# A nanobody against a Paenibacillaceae PIN domain protein

Let us begin with an arginine. It sat on a helix of our target, a PIN domain-containing protein from Paenibacillaceae, with two aromatic rings of the starting nanobody against it. Its long stem and charged tip reflected the whole site, a mixture of greasy and polar surfaces. Every structure and binding effect here was computed, and however reasonable they look, none was measured.

The target sequence: MTRNHSGYLFDSNIVIAILDNDHAAVKLVRQAQEEQRRIFFSTITECEVLSGVKHNQFLIAERLFSPRHMIHVDSAVSRKAASMQSEQRSKGRKIKTPDALIIATASTANLVLVSRDSDMNFVTNEYGMTLLKI

The starting nanobody: QVQLVESGGGLVQAGDSLRLSCAASGLTYSIYYLGWFRQAPGREREFVASIFLILGDTYGTDSVKGRFAISRDNAKNTMYLQMNSLKPEDTAVYYCAALRGSRNLRRYDYWGQGTQVTVSS

The two are predicted to dock like this:
């Protein structure tokens, strides 16, 4: 068929895994290219990763975060993140603001959220999102 | 064992086109870049173009922008360099190279034997 699959939004732990040459993370990237899936990152992820990268990883991290792969946080994403945080707090789940913004980015852009964080399983059941854990 | 074998070089006239191929085998997931370099006699080897394998983005040096295009066959481990509007200044041995993801972009780890491109005026 002529349509591509949904794109991926990688969170910080996946990007860190790529920088560390983690086999599962790099394999997923290679498979995404074979399936013609686009890979995106939030500017939140850019901040989190760049603040912690080693000197020898900085150039690769900058290449990963090239503008065509970046999704900025706008007011619509921020409002969605706030709504999710409020709803989850009433259920006893505290979502950190960076995570809420990343989740809301994936929801708003109809992207598959890719993460290693087990605390994100609720997004599938409660918000109808697609979560790919590796 | 990363192995890189270039082909497609030859003698052409200025203004002609030529396509170089790099057959790559033994590429591991640790290889993040494939690239083309060239070296003219008496000159230092210089970067021509590369593909960042993680995201598929391509990069090329200014002197070849608009004339050379790097690409990769997704089903094969083969990289191409399409060279259009060739000039005598493009005369060089062209090398295919591969770089591991933990390295900066200055030194590629694996190199092919090279293929000669000669552009006559």
């Amino acid at each position: 068929m002529t349509r591509n699959h949904s794109g991926y939004l990688f969170d910080s732990n996946i990007v860190i895994a790529i920088l560390d040459n983690d086999h599962a993370a790099v394999k997923l990237v290679r498979q995404a290219q074979e399936e013609q899936r686009r890979i995106f990152f939030s500017t939140i992820t850019e901040c989190e990763v760049l603040s912690g990268v080693k000197h020898n990883q900085f150039l690769i991290a900058e290449r990963l975060f090239s503008p065509r792969h970046m999704i900025h946080v706008d007011s619509a994403v921020s409002r969605k993140a706030a709504s999710m945080q409020s709803e989850q707090r009433s259920k006893g789940r505290k979502i950190k603001t960076p995570d809420a913004l990343i989740i809301a980015t994936a929801s708003t852009a109809n992207l598959v959220l890719v993460s290693r964080d087990s605390d994100m399983n609720f997004v599938t059941n409660e918000y109808g999102m697609t979560l790919l854990k590796i | 064992q990363v192995q890189l074998v270039e082909s497609g070089g030859g003698l052409v006239q200025a203004g002609d086109s030529l396509r170089l191929s790099c057959a790559a085998s033994g590429l591991t997931y640790s290889i993040y870049y494939l690239g083309w370099f060239r070296q003219a006699p008496g000159r230092e080897r210089e970067f021509v173009a590369s593909i960042f394998l993680i995201l598929g983005d391509t990069y090329g040096t200014d002197s070849v922008k608009g004339r050379f295009a790097i690409s990769r066959d997704n089903a094969k481990n083969t990289m191409y360099l399409q060279m259009n509007s060739l000039k005598p200044e493009d005369t060089a041995v062209y090398y295919c190279a591969a770089l591991r993801g933990s390295r900066n972009l200055r030194r590629y780890d694996y190199w092919g034997q090279g293929t000669q491109v000669t552009v006559s005026s």

Numbering runs sequentially along each chain, without an antibody scheme. The arginine was the target's Arg63, and the rings were the binder's Phe52 and Tyr59. These belonged to CDR2, one of three binding loops; CDR1 lay mainly along the target's Ile18 to Arg30, while CDR3 hardly made contact. Each design carried two binder substitutions and was compared with the baseline, the best design up to that point.

## Isoleucine 31 to leucine, tyrosine 33 to arginine

Predicted affinity fell sharply, and the model found no convincing pose. In CDR1, Ile31 had hydrogen-bonded through its backbone to the target's Arg30, which leucine could in principle also do. Tyr33 had grazed the target's Ile60 and Arg63, so an arginine there may have met charge repulsion. The starting design remained the baseline.

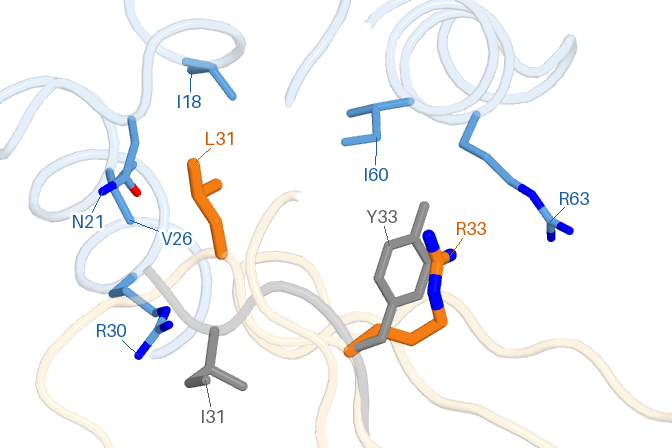
Isoleucine 31 to leucine and tyrosine 33 to arginine, overlaid on the earlier pose near Arg30, Ile60 and Arg63, with old side chains gray, new ones orange and target residues blue. In every panel, a dashed line is a polar contact in that particular model; the discussion ignores those that don't recur across predictions.

## Leucine 55 to glycine, tyrosine 59 to aspartate

The calculation strongly disfavored this pair, leaving its placement uncertain. Leu55 had nestled against the target's Ile39, Phe41, Leu64 and His69, a largely hydrophobic patch that glycine cannot fill. Aspartate might have attracted the target's Arg63, but it gave up the ring that had rested there.

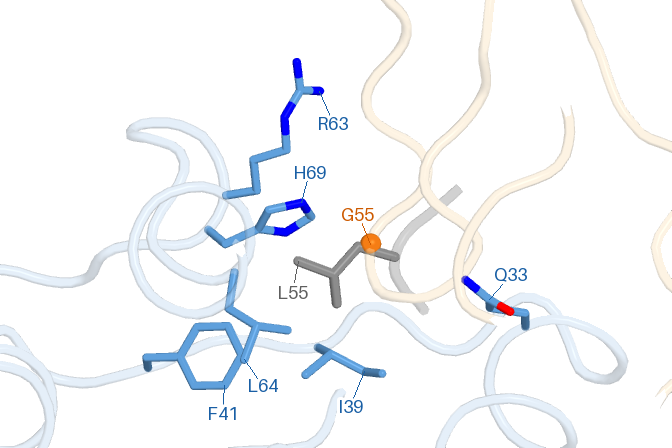
Leucine 55 to glycine, with the target's Ile39, Phe41, Leu64 and His69.

## Leucine 53 to phenylalanine, tyrosine 59 to histidine

By the model, this design was much less likely to bind, and it had no reliable pose. Leu53 had used its backbone to bond with the target's Gln33. A bulkier side chain may have disturbed CDR2, or the smaller histidine may have covered the target's Arg63 poorly.

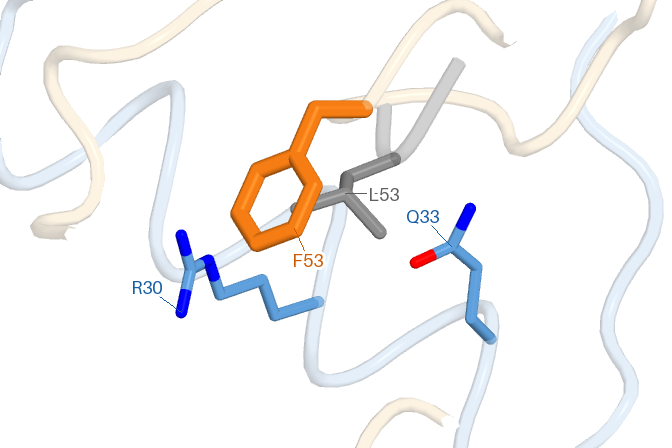
Leucine 53 to phenylalanine, beside the target's Arg30 and Gln33.

## Tyrosine 29 to glycine, phenylalanine 52 to arginine

These substitutions brought a steep drop in predicted affinity, with no trustworthy complex. Tyr29 had lain across the target's His23, Val26, Lys27 and Arg30, and Phe52 against its Arg63 and Leu64. Both rings were gone, and one was replaced by a positive charge that probably suited Arg63 badly.

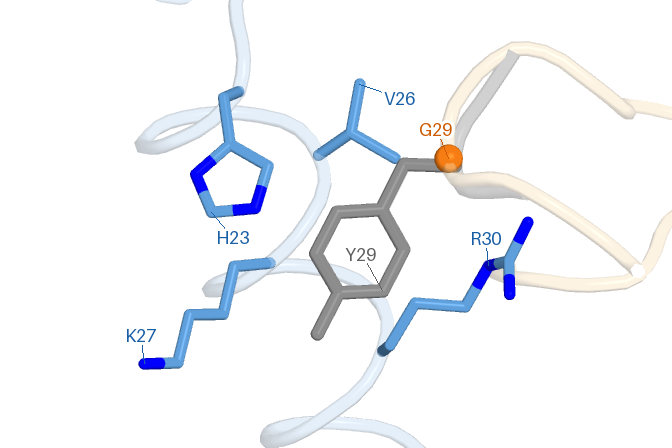
Tyrosine 29 to glycine, overlaid on the earlier pose at the target's His23, Val26, Lys27 and Arg30.

## Tyrosine 32 to glutamine, glycine 101 to tyrosine

This design was heavily disfavored by the calculation, which could not settle its position. Tyr32 had hydrogen-bonded to the target's Asn21 and Ile18 backbone while leaning on Val26. Glutamine can form such bonds but lacks the ring's reach and rigidity. Gly101, in CDR3, had only brushed the target's Ile60, and the added bulk could not be judged separately.

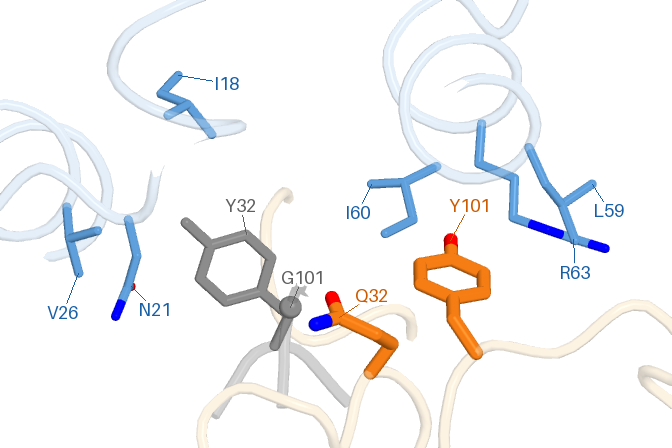
Tyrosine 32 to glutamine and glycine 101 to tyrosine, among the target's Ile18, Asn21, Val26 and Ile60.

## Leucine 53 to glutamine, arginine 103 to leucine

Predicted affinity fell, and the pose became uncertain. The old contacts offered little explanation: Leu53's bond to the target's Gln33 needed only a backbone, and Arg103 in CDR3 had no stable partner.

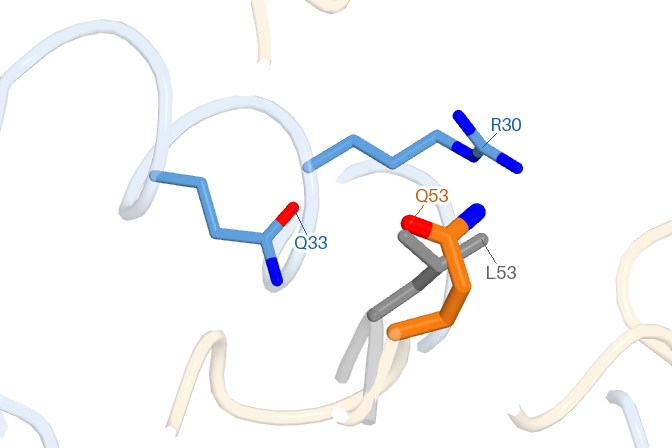
Leucine 53 to glutamine, near the target's Arg30 and Gln33.

## Tyrosine 33 to threonine, aspartate 57 to serine

The model rated this design far less likely to bind and could not place it reliably. Asp57 in CDR2 had formed a salt bridge with the target's Arg68 and hydrogen bonds with Ser66 and His69. Short, neutral serine probably could not sustain that network, while threonine removed a ring near the target's Ile60 and Arg63.

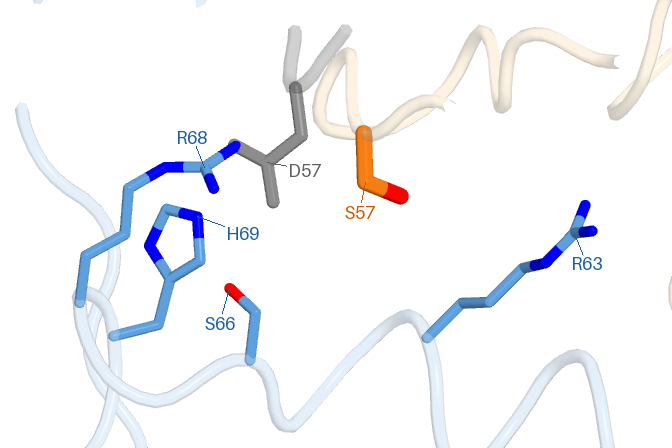
Aspartate 57 to serine, with the target's Ser66, Arg68 and His69.

## Tyrosine 29 to serine, isoleucine 54 to leucine

A large fall in predicted affinity followed, without a dependable pose. Serine offered little to cover the target helix where Tyr29 had lain. Ile54 had fitted against the target's Val29 and Leu64, its backbone bonded to Gln33; leucine is equally greasy, but its different branching may have mattered.

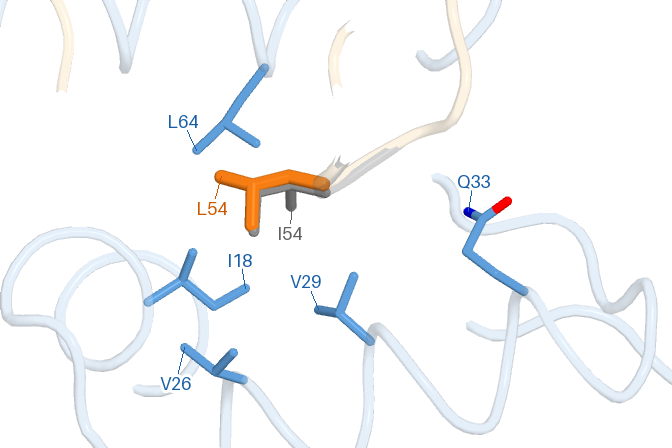
Isoleucine 54 to leucine, with the target's Val29, Gln33 and Leu64.

## Tyrosine 59 to lysine, serine 102 to leucine

The calculation disfavored this combination and gave no clear arrangement. Lysine replaced the ring on the target's Arg63 with a like charge, a plausible penalty. Ser102 in CDR3 had just reached the target's Asn56 and Ile60, where leucine may have been too bulky.

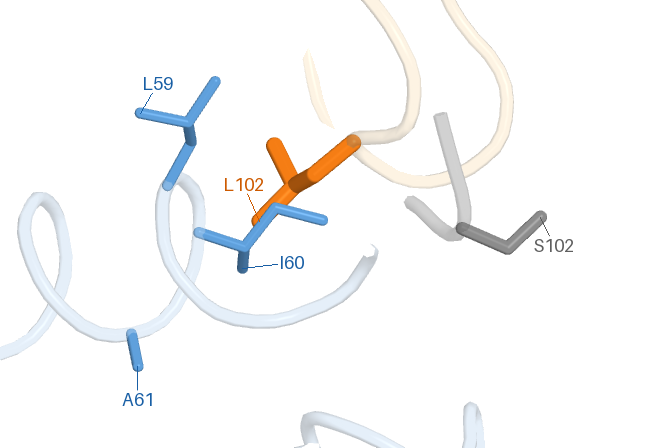
Serine 102 to leucine, overlaid on the earlier pose beside the target's Leu59, Ile60 and Ala61.

## Serine 30 to glycine, isoleucine 54 to threonine

Binding became much less likely, by the model, and no firm pose emerged. Ser30 had scarcely met the target's Asn21, though glycine could have loosened CDR1. Threonine kept isoleucine's branching but brought a hydroxyl to the target's Val29 and Leu64, probably a poor match.

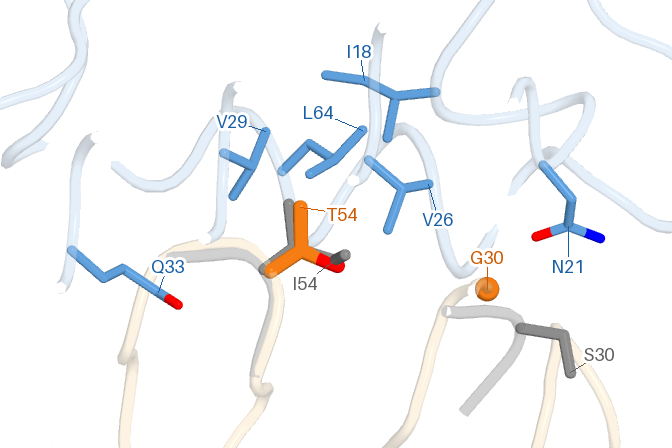
Isoleucine 54 to threonine and serine 30 to glycine, with the target's Asn21, Val29 and Leu64.

## Tyrosine 29 to aspartate, serine 102 to glycine

Predicted affinity dropped a long way, and the complex was poorly defined. Aspartate might seem suited to the target's Lys27 and Arg30, but like glycine and serine it lacked Tyr29's broad face. Losing Ser102 also removed a faint touch on the target's Asn56 and Ile60.

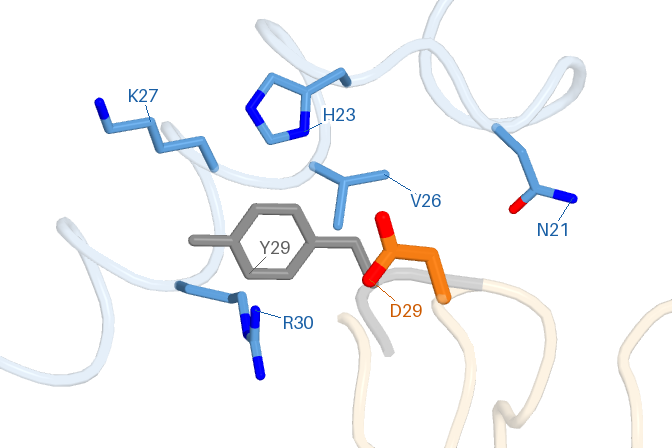
Tyrosine 29 to aspartate, near the target's His23, Val26, Lys27 and Arg30.

## Phenylalanine 52 to leucine, tyrosine 59 to phenylalanine

This conservative pair was strongly disfavored by the calculation and yielded no credible pose. Both original rings had touched the target's Arg63, and Phe52 also Leu64. Either the flat face at 52 or the hydroxyl at 59 may have been important.

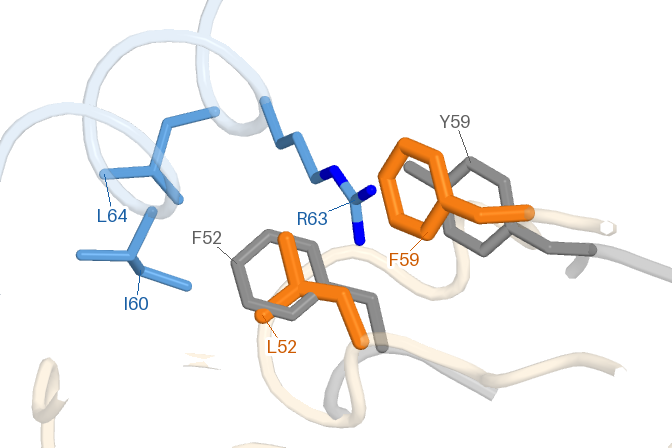
Phenylalanine 52 to leucine and tyrosine 59 to phenylalanine, around the target's Ile60, Arg63 and Leu64.

## Glycine 56 to histidine, tyrosine 59 to phenylalanine

The design was less likely to bind, by the model, with its placement unresolved. Gly56 had skimmed the target's Gln33, and histidine may have strained the CDR2 turn. Position 59 again lost its hydroxyl beside the target's Arg63, but again in company. The baseline was still the starting design.

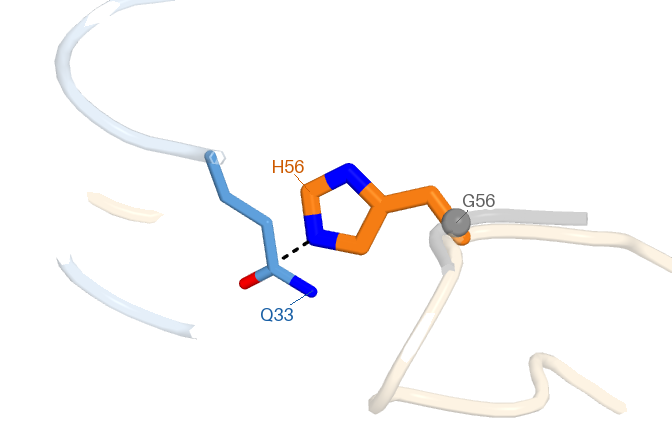
Glycine 56 to histidine, next to the target's Gln33.

## Glycine 101 to alanine, asparagine 104 to aspartate

Predicted affinity rose, and this design became the baseline. Position 101 traded a light touch on the target's Ile60 for one on Asn21, while 104 had no lasting contact before or after. The contacts did not explain the gain, though alanine might have stiffened CDR3.

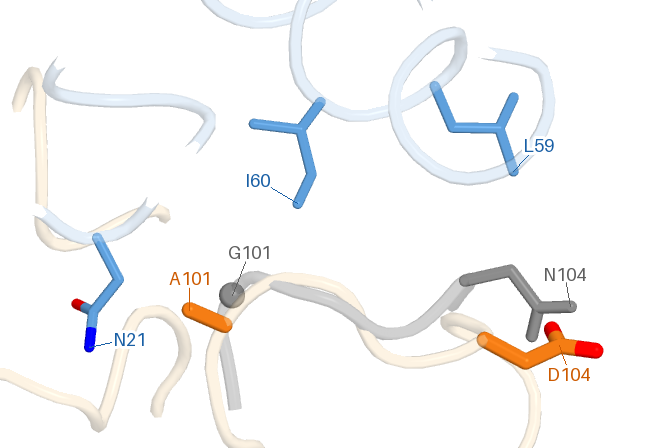
Asparagine 104 to aspartate and glycine 101 to alanine, with the target's Asn21, Leu59 and Ile60.

## Arginine 100 to glutamate, serine 102 to alanine

The calculation disfavored these CDR3 substitutions, so neither was kept. Position 100 had no steady partner with either charge. Ala102 still grazed the target's Asn56 and Ile60 but no longer Leu19, and the binder's Tyr32 lost its packing against the target's Val26. A small shift in the fit may have been responsible.

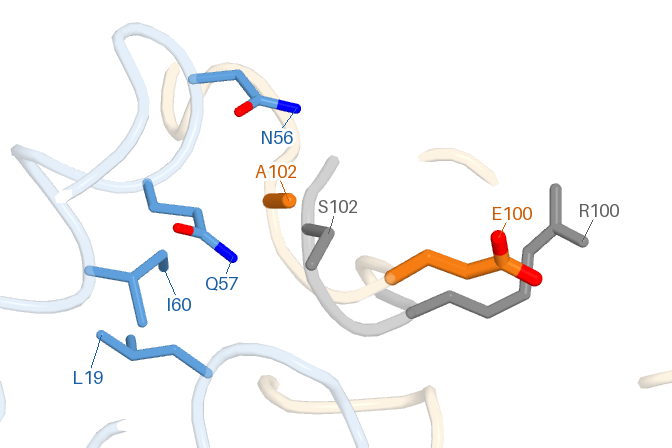
Serine 102 to alanine and arginine 100 to glutamate, near the target's Leu19, Asn56 and Ile60.

## Leucine 55 to valine, leucine 105 to isoleucine

Predicted affinity was about unchanged, and the baseline stayed. The shorter Val55 held the target's Phe41 and His69 but lost Ile39 and Leu64. In CDR3, position 105 went from brushing the target's Arg63 to resting on Leu59. The binder's Tyr33 gained packing and a hydrogen bond with Arg63, and Asp57 gained packing with His69, so gains perhaps offset losses.

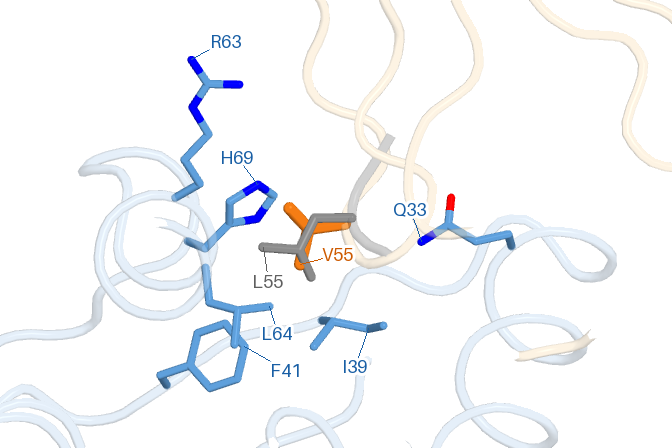
Leucine 55 to valine, with the target's Ile39, Phe41, Leu64 and His69.

## Tyrosine 33 to phenylalanine, arginine 103 to threonine

By the model, this design was far more likely to bind, and it became the baseline. Where Tyr33 had only skirted the target's Ile60 and Arg63, Phe33 settled against Leu59 and Arg63. Thr103 met the target's Asn56, whereas arginine had lacked a partner. Shedding the hydroxyl may have let the ring sit closer, and compact, polar threonine may have suited Asn56. The gain came although the binder's Ile54 slipped off the target's Leu64.

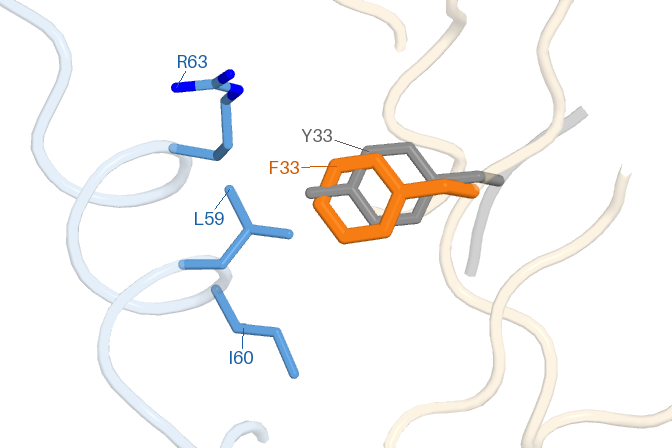
Tyrosine 33 to phenylalanine, with the target's Leu59, Ile60 and Arg63.

## Alanine 101 to phenylalanine, tyrosine 108 to tryptophan

The calculation favored this pair, and both were kept. Ala101 had by now rested on the target's Asn21, and Phe101 extended that contact to Asp20; position 108 in CDR3 had no steady contact with either ring. Elsewhere, Phe33 reached the target's Ile60, framework Asn74 met its Glu34, and Ser102 hydrogen-bonded to its Asn56. The binder's Ile31 and Ile54 lost their backbone bonds to Arg30 and Gln33. Wider coverage may have outweighed those losses, which suggests that the earlier Tyr101 design suffered from something other than ring size.

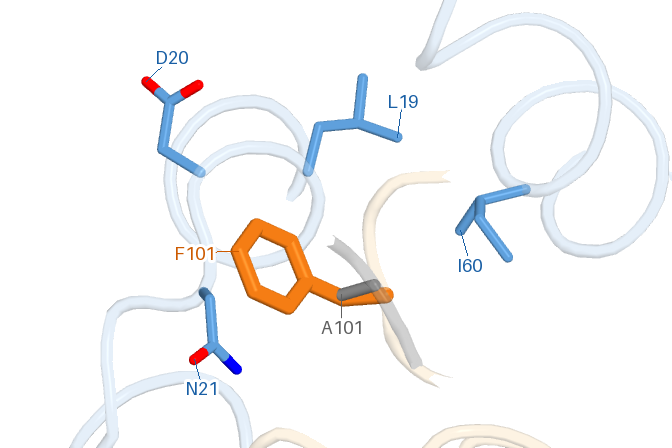
Alanine 101 to phenylalanine, beside the target's Leu19, Asp20, Asn21 and Ile60.

## The resulting design

That last design was the best overall, with a confidently modelled interface and much higher predicted affinity than the start. It carried Phe33, Phe101, Thr103, Asp104 and Trp108.

Its sequence: QVQLVESGGGLVQAGDSLRLSCAASGLTYSIYFLGWFRQAPGREREFVASIFLILGDTYGTDSVKGRFAISRDNAKNTMYLQMNSLKPEDTAVYYCAALRFSTDLRRWDYWGQGTQVTVSS

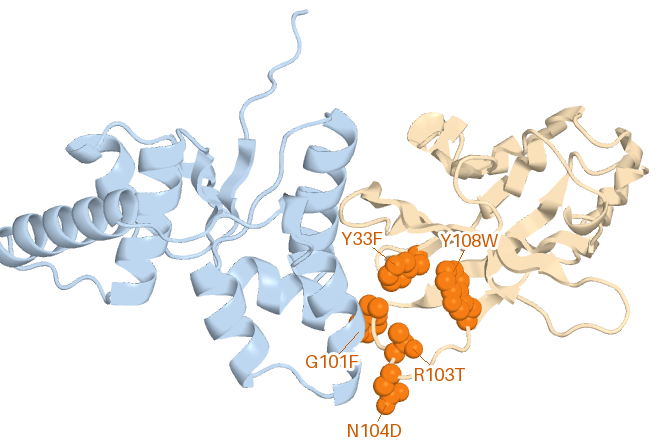
The whole final complex, with the target pale blue, the binder pale orange and side chains that differ from the start as orange spheres.

## What this target wants from a binder

The predictions favored aromatic faces against the target's helices: binder Tyr29 over His23, Val26 and Lys27, Tyr32 bonding to Ile18 and Asn21, and Phe33, Phe52 and Tyr59 around Arg63. They favored hydrophobic Ile54 against the target's Val29, Leu55 in its Ile39 and Phe41 patch, and acidic Asp57 facing its Ser66, Arg68 and His69. In CDR3, they favored Phe101 over the target's Asp20 and Asn21, with compact, polar Ser102, Thr103 and Asp104 around Asn56.

They argued against shrinking the anchoring rings, stripping the side chain from position 55, neutralizing Asp57 or placing positive charge near the target's Arg63. Most changes to CDR2 were disfavored, and the predicted gains came from CDR3 and position 33. Because substitutions always came in pairs, each preference for a single position remains an inference.